Student: How can an antibody grip a site made mostly of loops, where acidic and basic side chains lie among hydrophobic ones and exposed backbone?

Tutor: It has to cover the nonpolar surface while giving polar groups partners in place of water. That is the problem at this site on UDP-N-acetylbacillosamine N-acetyltransferase from Fusobacterium perfoetens. Every structure and outcome we discuss is a computed prediction, and none comes from an assay.

Student: The target sequence is: MDHDCVIADYTHISIGAHVAGTVNIGECTWIGAGAIVCNNLSICAECMIGAGALVLRNIIDSGTYIGVPAKLKE

The starting antibody Fv is: VH: EVKLVESGGGLVKLGGSLKLSCAASGFTFSEYSMSWVRQTPEKRLELVAAINADGSRIYYPDTVKGLFTISRDNAKNTLYLQMSRLKSEDTALYYCTRGFSKRNPLSTDAYWGQGTSVTVSS VL: DIVLTQSTSSLSASLGDRVTITCRASQDIHYVLSWYQQRPDGTVKLLIYYADDLHSGVPSRFSGSGSGTDYSLTITNLEQEDIATYFCQQIDSSGSATFGGGTKLEIK

Folding the sequences together gives this model.
């Protein structure tokens, strides 16, 4: 996890996850093992970021995001 | 199938009030954010209100803040928009929309109703 | 406030053509851009969200692309049913949502 990040309450950042600089993570959001969150992004509350996922985009809709690049699992 | 049916539009005088309804079916209403989006006579689209699934978080743009009130009744699967002190610029076709999000009021407008027309006259 | 500009307000194309509709944001919107189709009867459908994710039931001849401030919608193999006005929308994490001015597509 890099500089200038804002991490809200009840978040979980799993082993091997990498959160780049200037990232905002909403409350109750889980960053899965080995996931990568690119810089200058916001992830809203109540998200599950799957293991090994690559977050390239802002996430505004609560839910589960998986894959490379991470996409909403419907 | 997701179905959204708006009602309550009509002709109203400047300074008047109007309450719009949106009946929802085909999905679990209490799991999704909802919004009202209007289309002006110039064909511009504007978000005017959004509400999260349990009604605990609400968004209004500054143009209607203090004038419009969004609410929902999850037992009746119905979304509402109370409009007050109506101005000529509030004349529009008002769409009910369903988002993807549960917790955030602002979401992509995944499903749209057919709209209900509001005309504000002097 | 983030402004979305669709520089082309209307365009004409022939059946079977490929067309590209653009949307430019006044600042970086981090891929949070959606495309909507409004048919002449007023029916509105979501086509694309998060810049390039195709909504369920949308034909694969529709696609989205872009990054930063510049995004586009591409329609290949134009069909008569594609007569519509196309709008982009952004949602900002700080709590705003805005639409572009629309691009009307006609088949000549």
């Amino acid at each position: 996890m890099d500089h200038d990040c804002v991490i809200a309450d009840y978040t979980h950042i799993s082993i091997g996850a990498h959160v780049a600089g200037t990232v905002n993570i909403g409350e109750c959001t889980w960053i899965g093992a080995g996931a990568i969150v690119c810089n200058n992004l916001s992830i809203c509350a109540e998200c599950m970021i799957g293991a090994g996922a690559l977050v390239l985009r802002n996430i505004i809709d609560s839910g589960t995001y998986i894959g490379v690049p991470a996409k909403l699992k419907e | 199938e997701v179905k959204l049916v708006e009602s309550g539009g009509g002709l109203v005088k400047l300074g008047g009030s109007l309450k719009l309804s949106c009946a929802a079916s085909g999905f679990t209403f209490s799991e999704y954010s909802m919004s009202w989006v209007r289309q002006t006579p110039e064909k511009r689209l504007e978000l005017v209100a959004a509400i999260n699934a349990d009604g605990s978080r609400i968004y209004y743009p500054d143009t209607v803040k203090g004038l419009f009130t969004i609410s929902r009744d999850n037992a009746k699967n119905t979304l509402y928009l109370q409009m007050s002190r109506l101005k000529s610029e509030d004349t529009a076709l008002y769409y009910c929309t369903r988002g993807f999000s549960k917790r955030n009021p602002l979401s992509t407008d995944a499903y749209w109703g057919q709209g209900t027309s509001v005309t504000v006259s002097s | 406030d983030i402004v979305l500009t669709q520089s082309t307000s209307s365009l004409s194309a022939s059946l079977g053509d490929r067309v590209t509709i653009t949307c430019r944001a006044s600042q970086d919107i981090h891929y949070v851009l959606s495309w909507y189709q409004q048919r002449p009867d007023g029916t509105v459908k979501l086509l694309i969200y998060y810049a390039d994710d195709l909504h369920s039931g949308v034909p694969s001849r529709f696609s989205g692309s872009g990054s930063g401030t510049d995004y586009s919608l591409t329609i290949t193999n134009l069909e008569q049913e594609d007569i519509a006005t196309y709008f982009c929308q952004q949602i900002d994490s700080s709590g705003s949502a805005t639409f572009g001015g629309g691009t009307k597509l006609e088949i000549k």

Tutor: Numbering runs sequentially along each chain. Binder residues carry VH or VL, and all others belong to the target. Each step starts from the best design so far and is compared with it.

Student: What does VL Tyr50Arg + VL Ser93Trp do?

Tutor: It ranks far worse and is dropped. VL Tyr50, in CDR-L2, lies against target Arg57 and Ile60 and hydrogen-bonds to Asp61, Tyr65 and nearby backbone. VL Ser93, in CDR-L3, hydrogen-bonds to Ser42. The variant cannot be placed reliably, so neither replacement can be singled out.

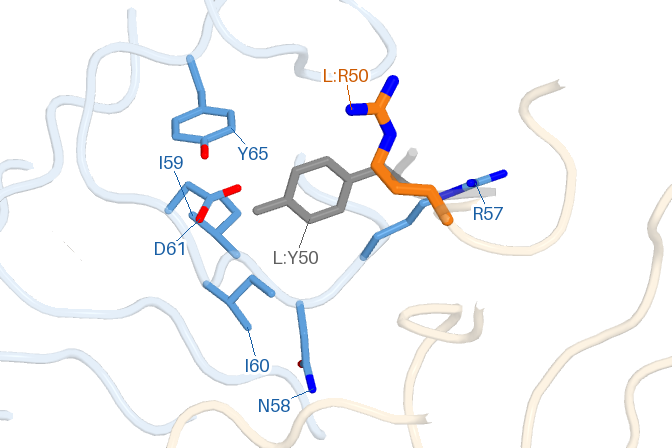
VL Tyr50Arg near target Arg57, Ile60, Asp61 and Tyr65, with the old side chain gray, the new one orange and target residues blue. Only one of the repeated predictions is pictured each time, with dashes for its possible hydrogen bonds; the text goes by what most predictions agree on, which may be fewer bonds.

Student: What about VL Asp52Trp?

Tutor: That is a predicted gain, and it is carried forward. This CDR-L2 position trades salt bridges with Arg57 and Lys71 for packing against Arg57. VL Asp53 also loses its bridge to Lys71, while CDR-H3 gains contacts with Ser62 and Glu74. An indole plausibly suits arginine's flat, charged end, whereas exposed salt bridges must compete with water.

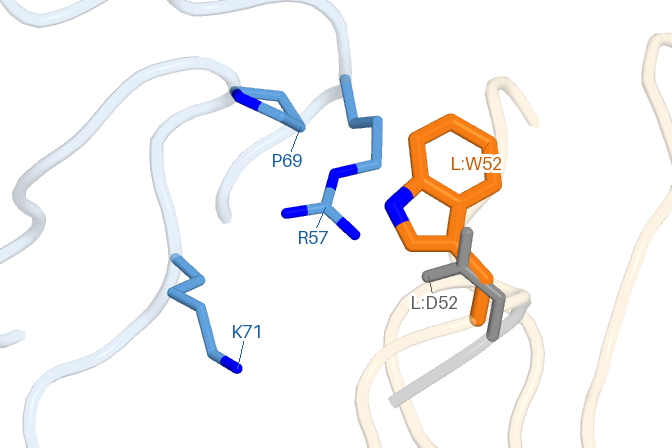
VL Asp52Trp with target Arg57, Pro69 and Lys71.

Student: How does VH Asn104Trp fare in CDR-H3?

Tutor: The calculation disfavors it. The asparagine hydrogen-bonds to the backbone of Ile60, which tryptophan only grazes, and the backbone bond from VH Lys102 to Ser62 also disappears. Bulk seems a poor substitute for a well-placed amide, and asparagine stays.

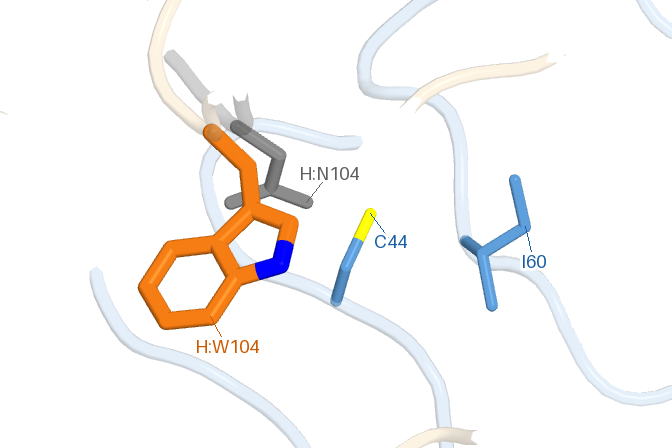
VH Asn104Trp with target Cys44 and Ile60.

Student: And VH Thr108Val + VL Tyr50Phe?

Tutor: The predicted loss is large, so neither is kept. Each removes a hydroxyl from a residue that hydrogen-bonds to Asp61. Leaving that carboxylate short of donors could be costly, but this is inference, since no dependable model of the complex emerges.

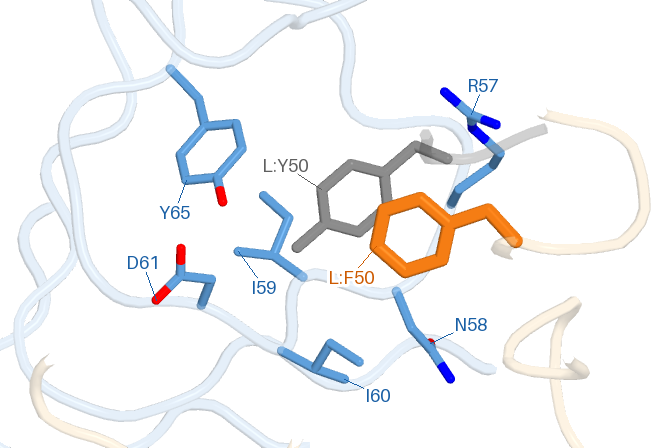
VL Tyr50Phe with target Arg57, Ile60, Asp61 and Tyr65.

Student: What comes of VL Trp52Glu + VL Ser93Gln?

Tutor: It ranks worse and is set aside. Glutamate forms a salt bridge with Arg57 in place of the ring's packing. Glutamine skims the surface around Ser42 and Ile60 without a firm contact, much as serine does by now. This fits a preference for a ring beside Arg57, though the pair does not isolate it.

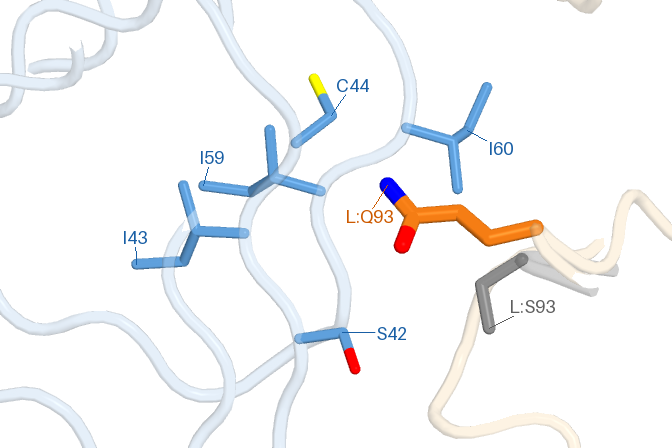
VL Ser93Gln with target Ser42, Cys44 and Ile60.

Student: What does VL His55Lys change?

Tutor: It is predicted to be harmless but no better, so histidine stays. In CDR-L2, a hydrogen bond to Glu74 becomes a salt bridge. The added attraction may be offset by the cost of ordering a flexible lysine and stripping away its water.

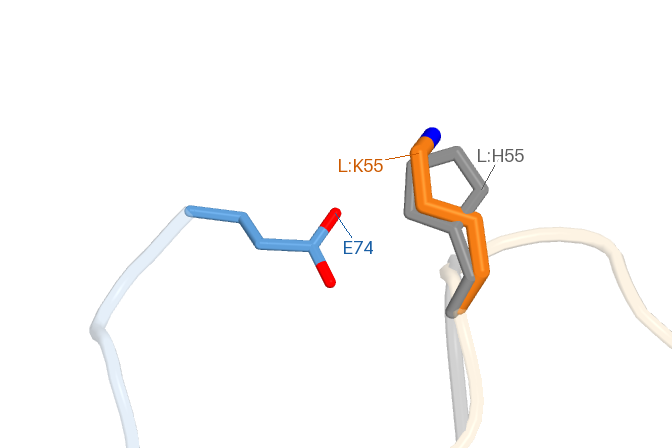
VL His55Lys with target Glu74.

Student: How about VH Phe100Asp + VL Leu54His?

Tutor: That pair is predicted to destabilize the complex greatly and is dropped. VH Phe100 in CDR-H3 rests against Asp61, Leu72 and Glu74, while VL Leu54 hardly reaches Glu74. The new arrangement is uncertain, but exchanging a ring for a negative charge beside acidic residues probably costs packing and adds repulsion.

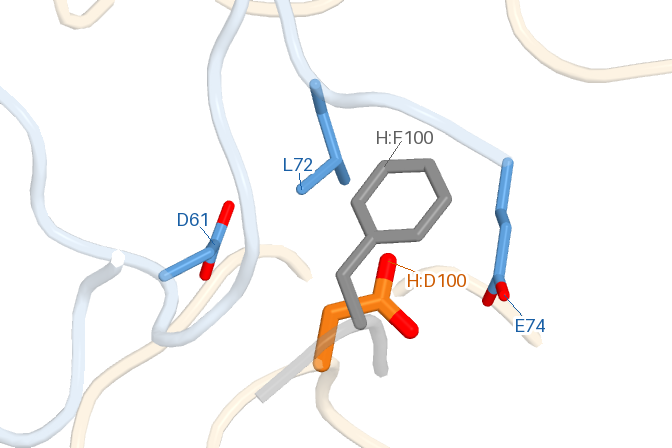
VH Phe100Asp with target Asp61, Leu72 and Glu74.

Student: And the framework replacement VL Tyr49Ile?

Tutor: It ranks about the same, and tyrosine is retained. Isoleucine still packs against Leu72 but gives up the contacts with Glu74, and some CDR-H3 contacts lapse as VL Tyr50 gains packing with Tyr65. The hydrogen bond from this position to Glu74 looks dispensable.

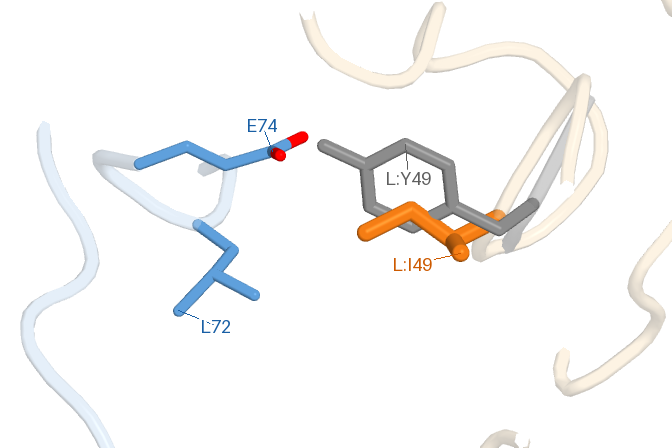
VL Tyr49Ile with target Leu72 and Glu74.

Student: What happens with VL His30Glu + VL Tyr50Ala?

Tutor: It is strongly disfavored and goes no further. Alanine keeps the contacts with Arg57 but loses those with Ile59, Ile60, Asp61 and Tyr65. In CDR-L1, glutamate only brushes Asn58, where histidine has packing and a backbone-to-backbone hydrogen bond. Either loss could contribute.

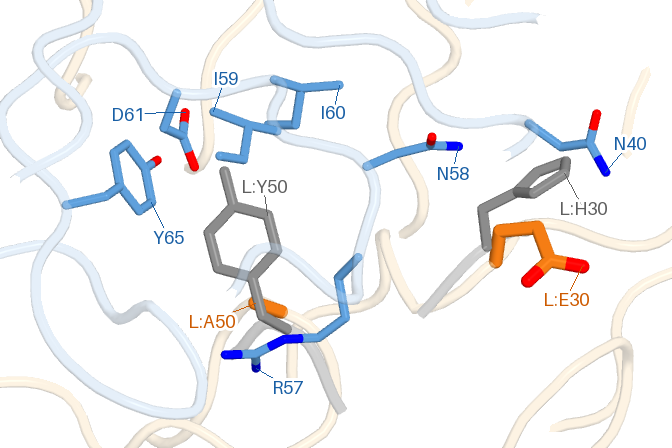
VL His30Glu + VL Tyr50Ala with target Arg57, Asn58, Ile60, Asp61 and Tyr65.

Student: What about VH Arg103Lys?

Tutor: The calculation sees little difference, so the design is unchanged. Lysine keeps the packing and salt bridge with Glu46 while losing arginine's contacts with Glu27 and Ala45. Those extra CDR-H3 contacts apparently add little.

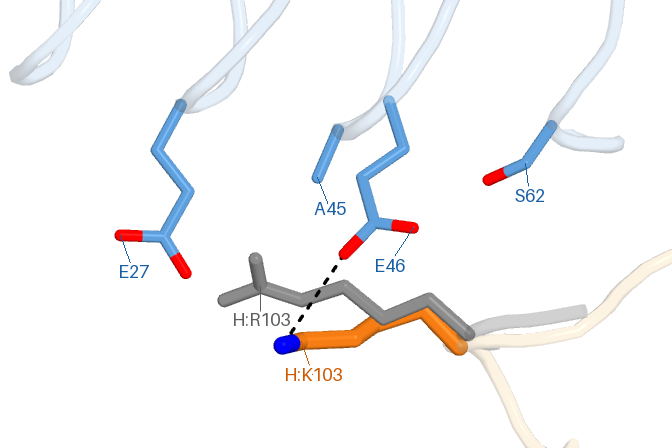
VH Arg103Lys with target Glu27, Ala45, Glu46 and Ser62.

Student: How does VH Asn104Ser + VL Trp52Asp compare?

Tutor: It is a predicted loss and is not adopted. The shorter serine misses the hydrogen bond to the Ile60 backbone. Aspartate restores a salt bridge with Arg57 at the expense of ring packing, reversing a replacement that is favored on its own. Serine's share of the loss is unclear.

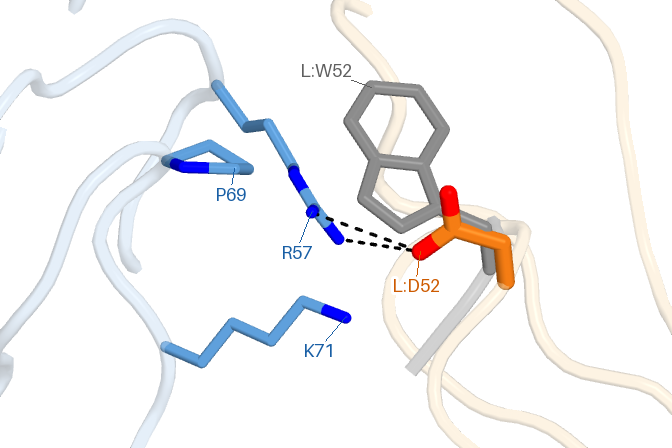
VL Trp52Asp with target Arg57, Pro69 and Lys71.

Student: And VL Tyr50Val + VL Ser93Ala?

Tutor: This step ranks far worse and is discarded. Its geometry is too uncertain to read. VL Ser93 has only glancing contacts beforehand, so the likelier cause is valine, which has neither tyrosine's reach nor its hydroxyl for the surface from Arg57 to Tyr65.

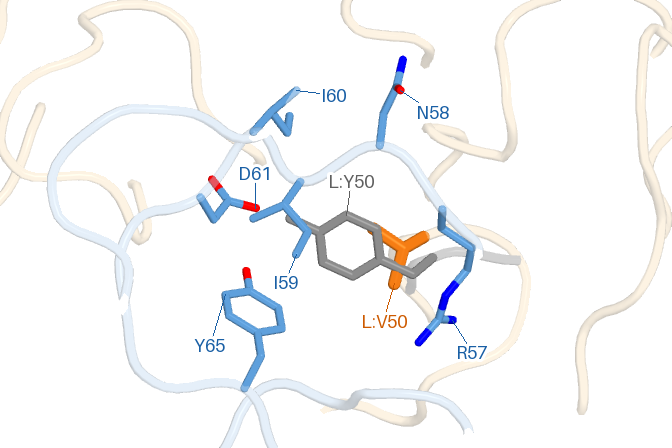
VL Tyr50Val with target Arg57, Ile60, Asp61 and Tyr65.

Student: What does VH Ser101Gly + VH Arg103Thr do?

Tutor: It is predicted to be helpful, and both join VL Trp52 in the best design so far. Glycine gives up hydrogen bonds to Asp61 and the Ser62 backbone. Threonine replaces salt bridges to Glu27 and Glu46 with a hydrogen bond to Glu46, still packing there. The contacts do not explain the gain; perhaps CDR-H3 settles with less strain.

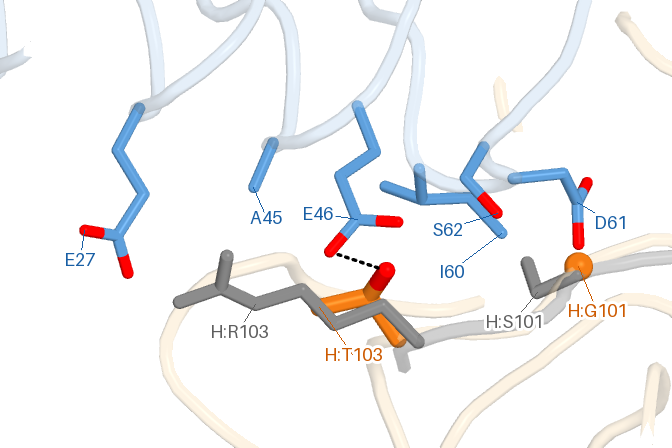
VH Ser101Gly + VH Arg103Thr with target Glu27, Glu46, Asp61 and Ser62.

Student: What comes of VH Asp109Ala + VL His55Lys?

Tutor: Together they are predicted to be harmful, and the pair is dropped. VH position 109 has no lasting target contact in either form. Lysine loses histidine's hydrogen bond to Glu74, although VL Ser56 picks one up. VH Thr108 also loses its bonds to Asp61, and VH Phe100 its packing with Glu74, so the cost may be indirect.

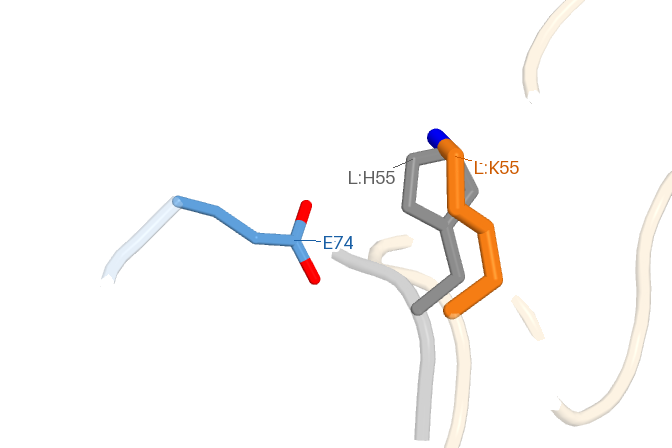
VL His55Lys with target Glu74.

Student: How about VH Phe100Tyr + VL His30Asn?

Tutor: The calculation disfavors it heavily, so neither stays. Both positions keep their contacts, and tyrosine adds a hydrogen bond to Glu74. Meanwhile VL Tyr49 loses its packing with Glu74 and VL His55 its bond there. The new hydroxyl may compete for that glutamate, but the contacts hardly account for so large a loss.

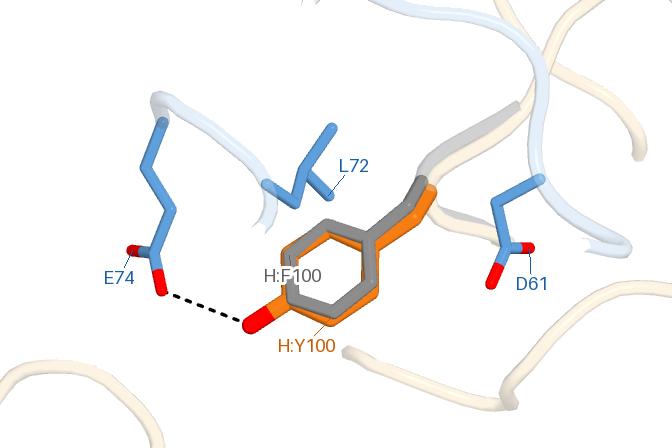
VH Phe100Tyr with target Asp61, Leu72 and Glu74.

Student: And VH Asn104Asp + VL Asp53Ser?

Tutor: That is a large predicted loss, and it is rejected. With no trustworthy placement, we can only reason from the old contacts. Aspartate cannot donate a side-chain hydrogen bond to the Ile60 backbone as asparagine can. Serine lacks the charge with which VL Asp53, lying against Lys71, pairs with Arg57.

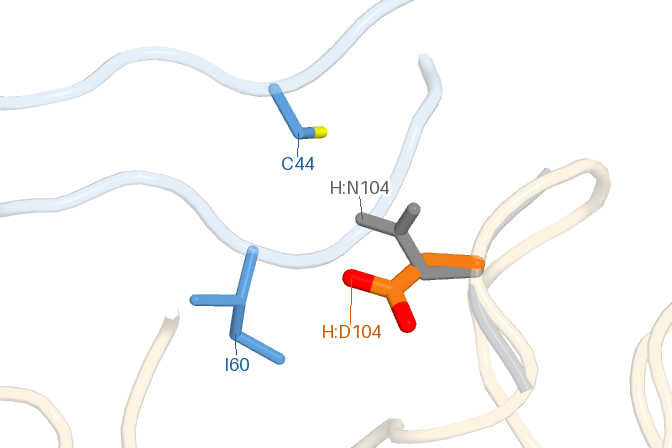
VH Asn104Asp laid onto the earlier design's pose, with target Cys44 and Ile60.

Student: What happens with VH Thr108Ile + VH Asp109Ala?

Tutor: It is predicted to stabilize the complex, and both are carried forward. Isoleucine keeps the backbone hydrogen bond to Asp61, gives up the side-chain one and packs against Ile60. Asp61 also loses a bond from VL Tyr50 but gains one from the VH Gly101 backbone. VH Ala109 makes no steady contact. Covering Ile60 is a plausible benefit, though isoleucine is never tested alone. Evidently the threonine hydroxyl can be spared here, which casts more suspicion on VL Tyr50Phe in the earlier pair.

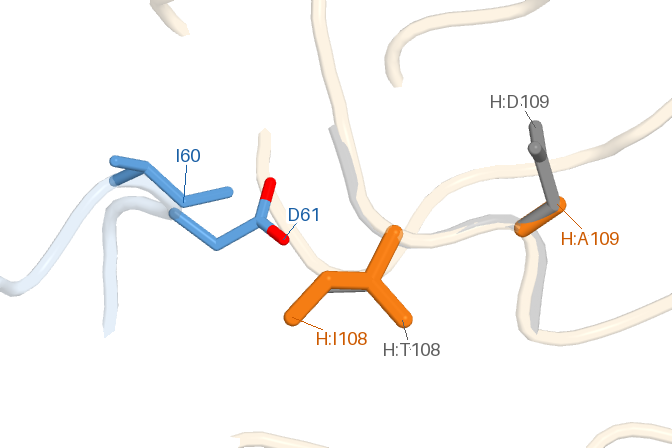
VH Thr108Ile + VH Asp109Ala with target Ile60 and Asp61.

Student: What about VH Tyr32His + VL His55Lys?

Tutor: The ranking is essentially level, so neither is taken up. VH position 32, in CDR-H1, has no persistent target contact with either side chain. Lysine only grazes Glu74, and a new hydrogen bond from VL Ser56 may make up for the one histidine provides.

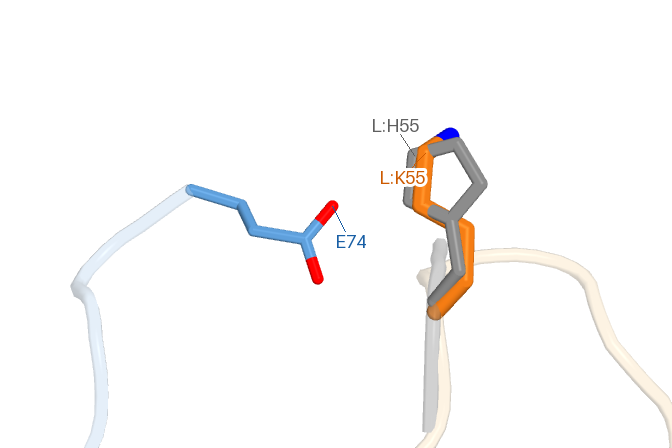
VL His55Lys with target Glu74.

Student: Which design is best overall?

Tutor: The one with VH Ser101Gly + VH Arg103Thr + VH Thr108Ile + VH Asp109Ala + VL Asp52Trp. It ranks far better than the start, and its interface is predicted with confidence.

Its sequence is: VH: EVKLVESGGGLVKLGGSLKLSCAASGFTFSEYSMSWVRQTPEKRLELVAAINADGSRIYYPDTVKGLFTISRDNAKNTLYLQMSRLKSEDTALYYCTRGFGKTNPLSIAAYWGQGTSVTVSS VL: DIVLTQSTSSLSASLGDRVTITCRASQDIHYVLSWYQQRPDGTVKLLIYYAWDLHSGVPSRFSGSGSGTDYSLTITNLEQEDIATYFCQQIDSSGSATFGGGTKLEIK

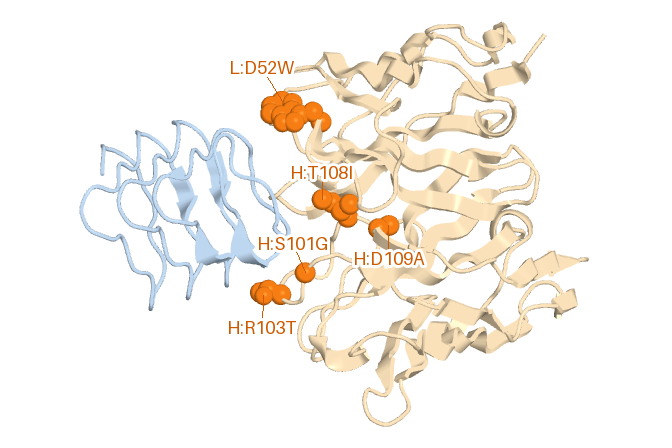
The whole final complex, with the target pale blue, the binder pale orange and side chains that differ from the start as orange spheres.

Student: So what does this target want from a binder?

Tutor: The predictions favor a hold on the loop from Arg57 to Ser62, mainly through CDR-L2 and CDR-H3. VL Tyr50 is central, offering both a ring and a hydroxyl. Every step that replaces it ranks far worse, though each includes another replacement. Around Arg57, tryptophan is favored over an acid at VL position 52, with VL Tyr31 packing nearby and VL Asp53 supplying the opposite charge.

Ile60 is covered by hydrophobic VH Ile108, VL Val32 and VL Ile91, while the amide of VH Asn104 meets its backbone. Asp61 takes hydrogen bonds from VH Ser107 and the backbones of VH Gly101 and VH Ile108. At the flanks, VL His30 pairs with the Asn58 backbone, and the nonpolar ring of VH Phe100 spans Asp61, Leu72 and Glu74.

Student: And what should a designer avoid?

Tutor: The calculation disfavors tryptophan at VH position 104, and also the pairs that put serine or aspartate there or that replace VH Phe100, VL His30 or VL Asp53. It is more tolerant at VL positions 49 and 55 and VH position 103. Salt bridges are not worth pursuing for their own sake here: the predictions favor close packing around Arg57 and Ile60, with hydrogen-bond partners kept for Asp61 and the loop's backbone.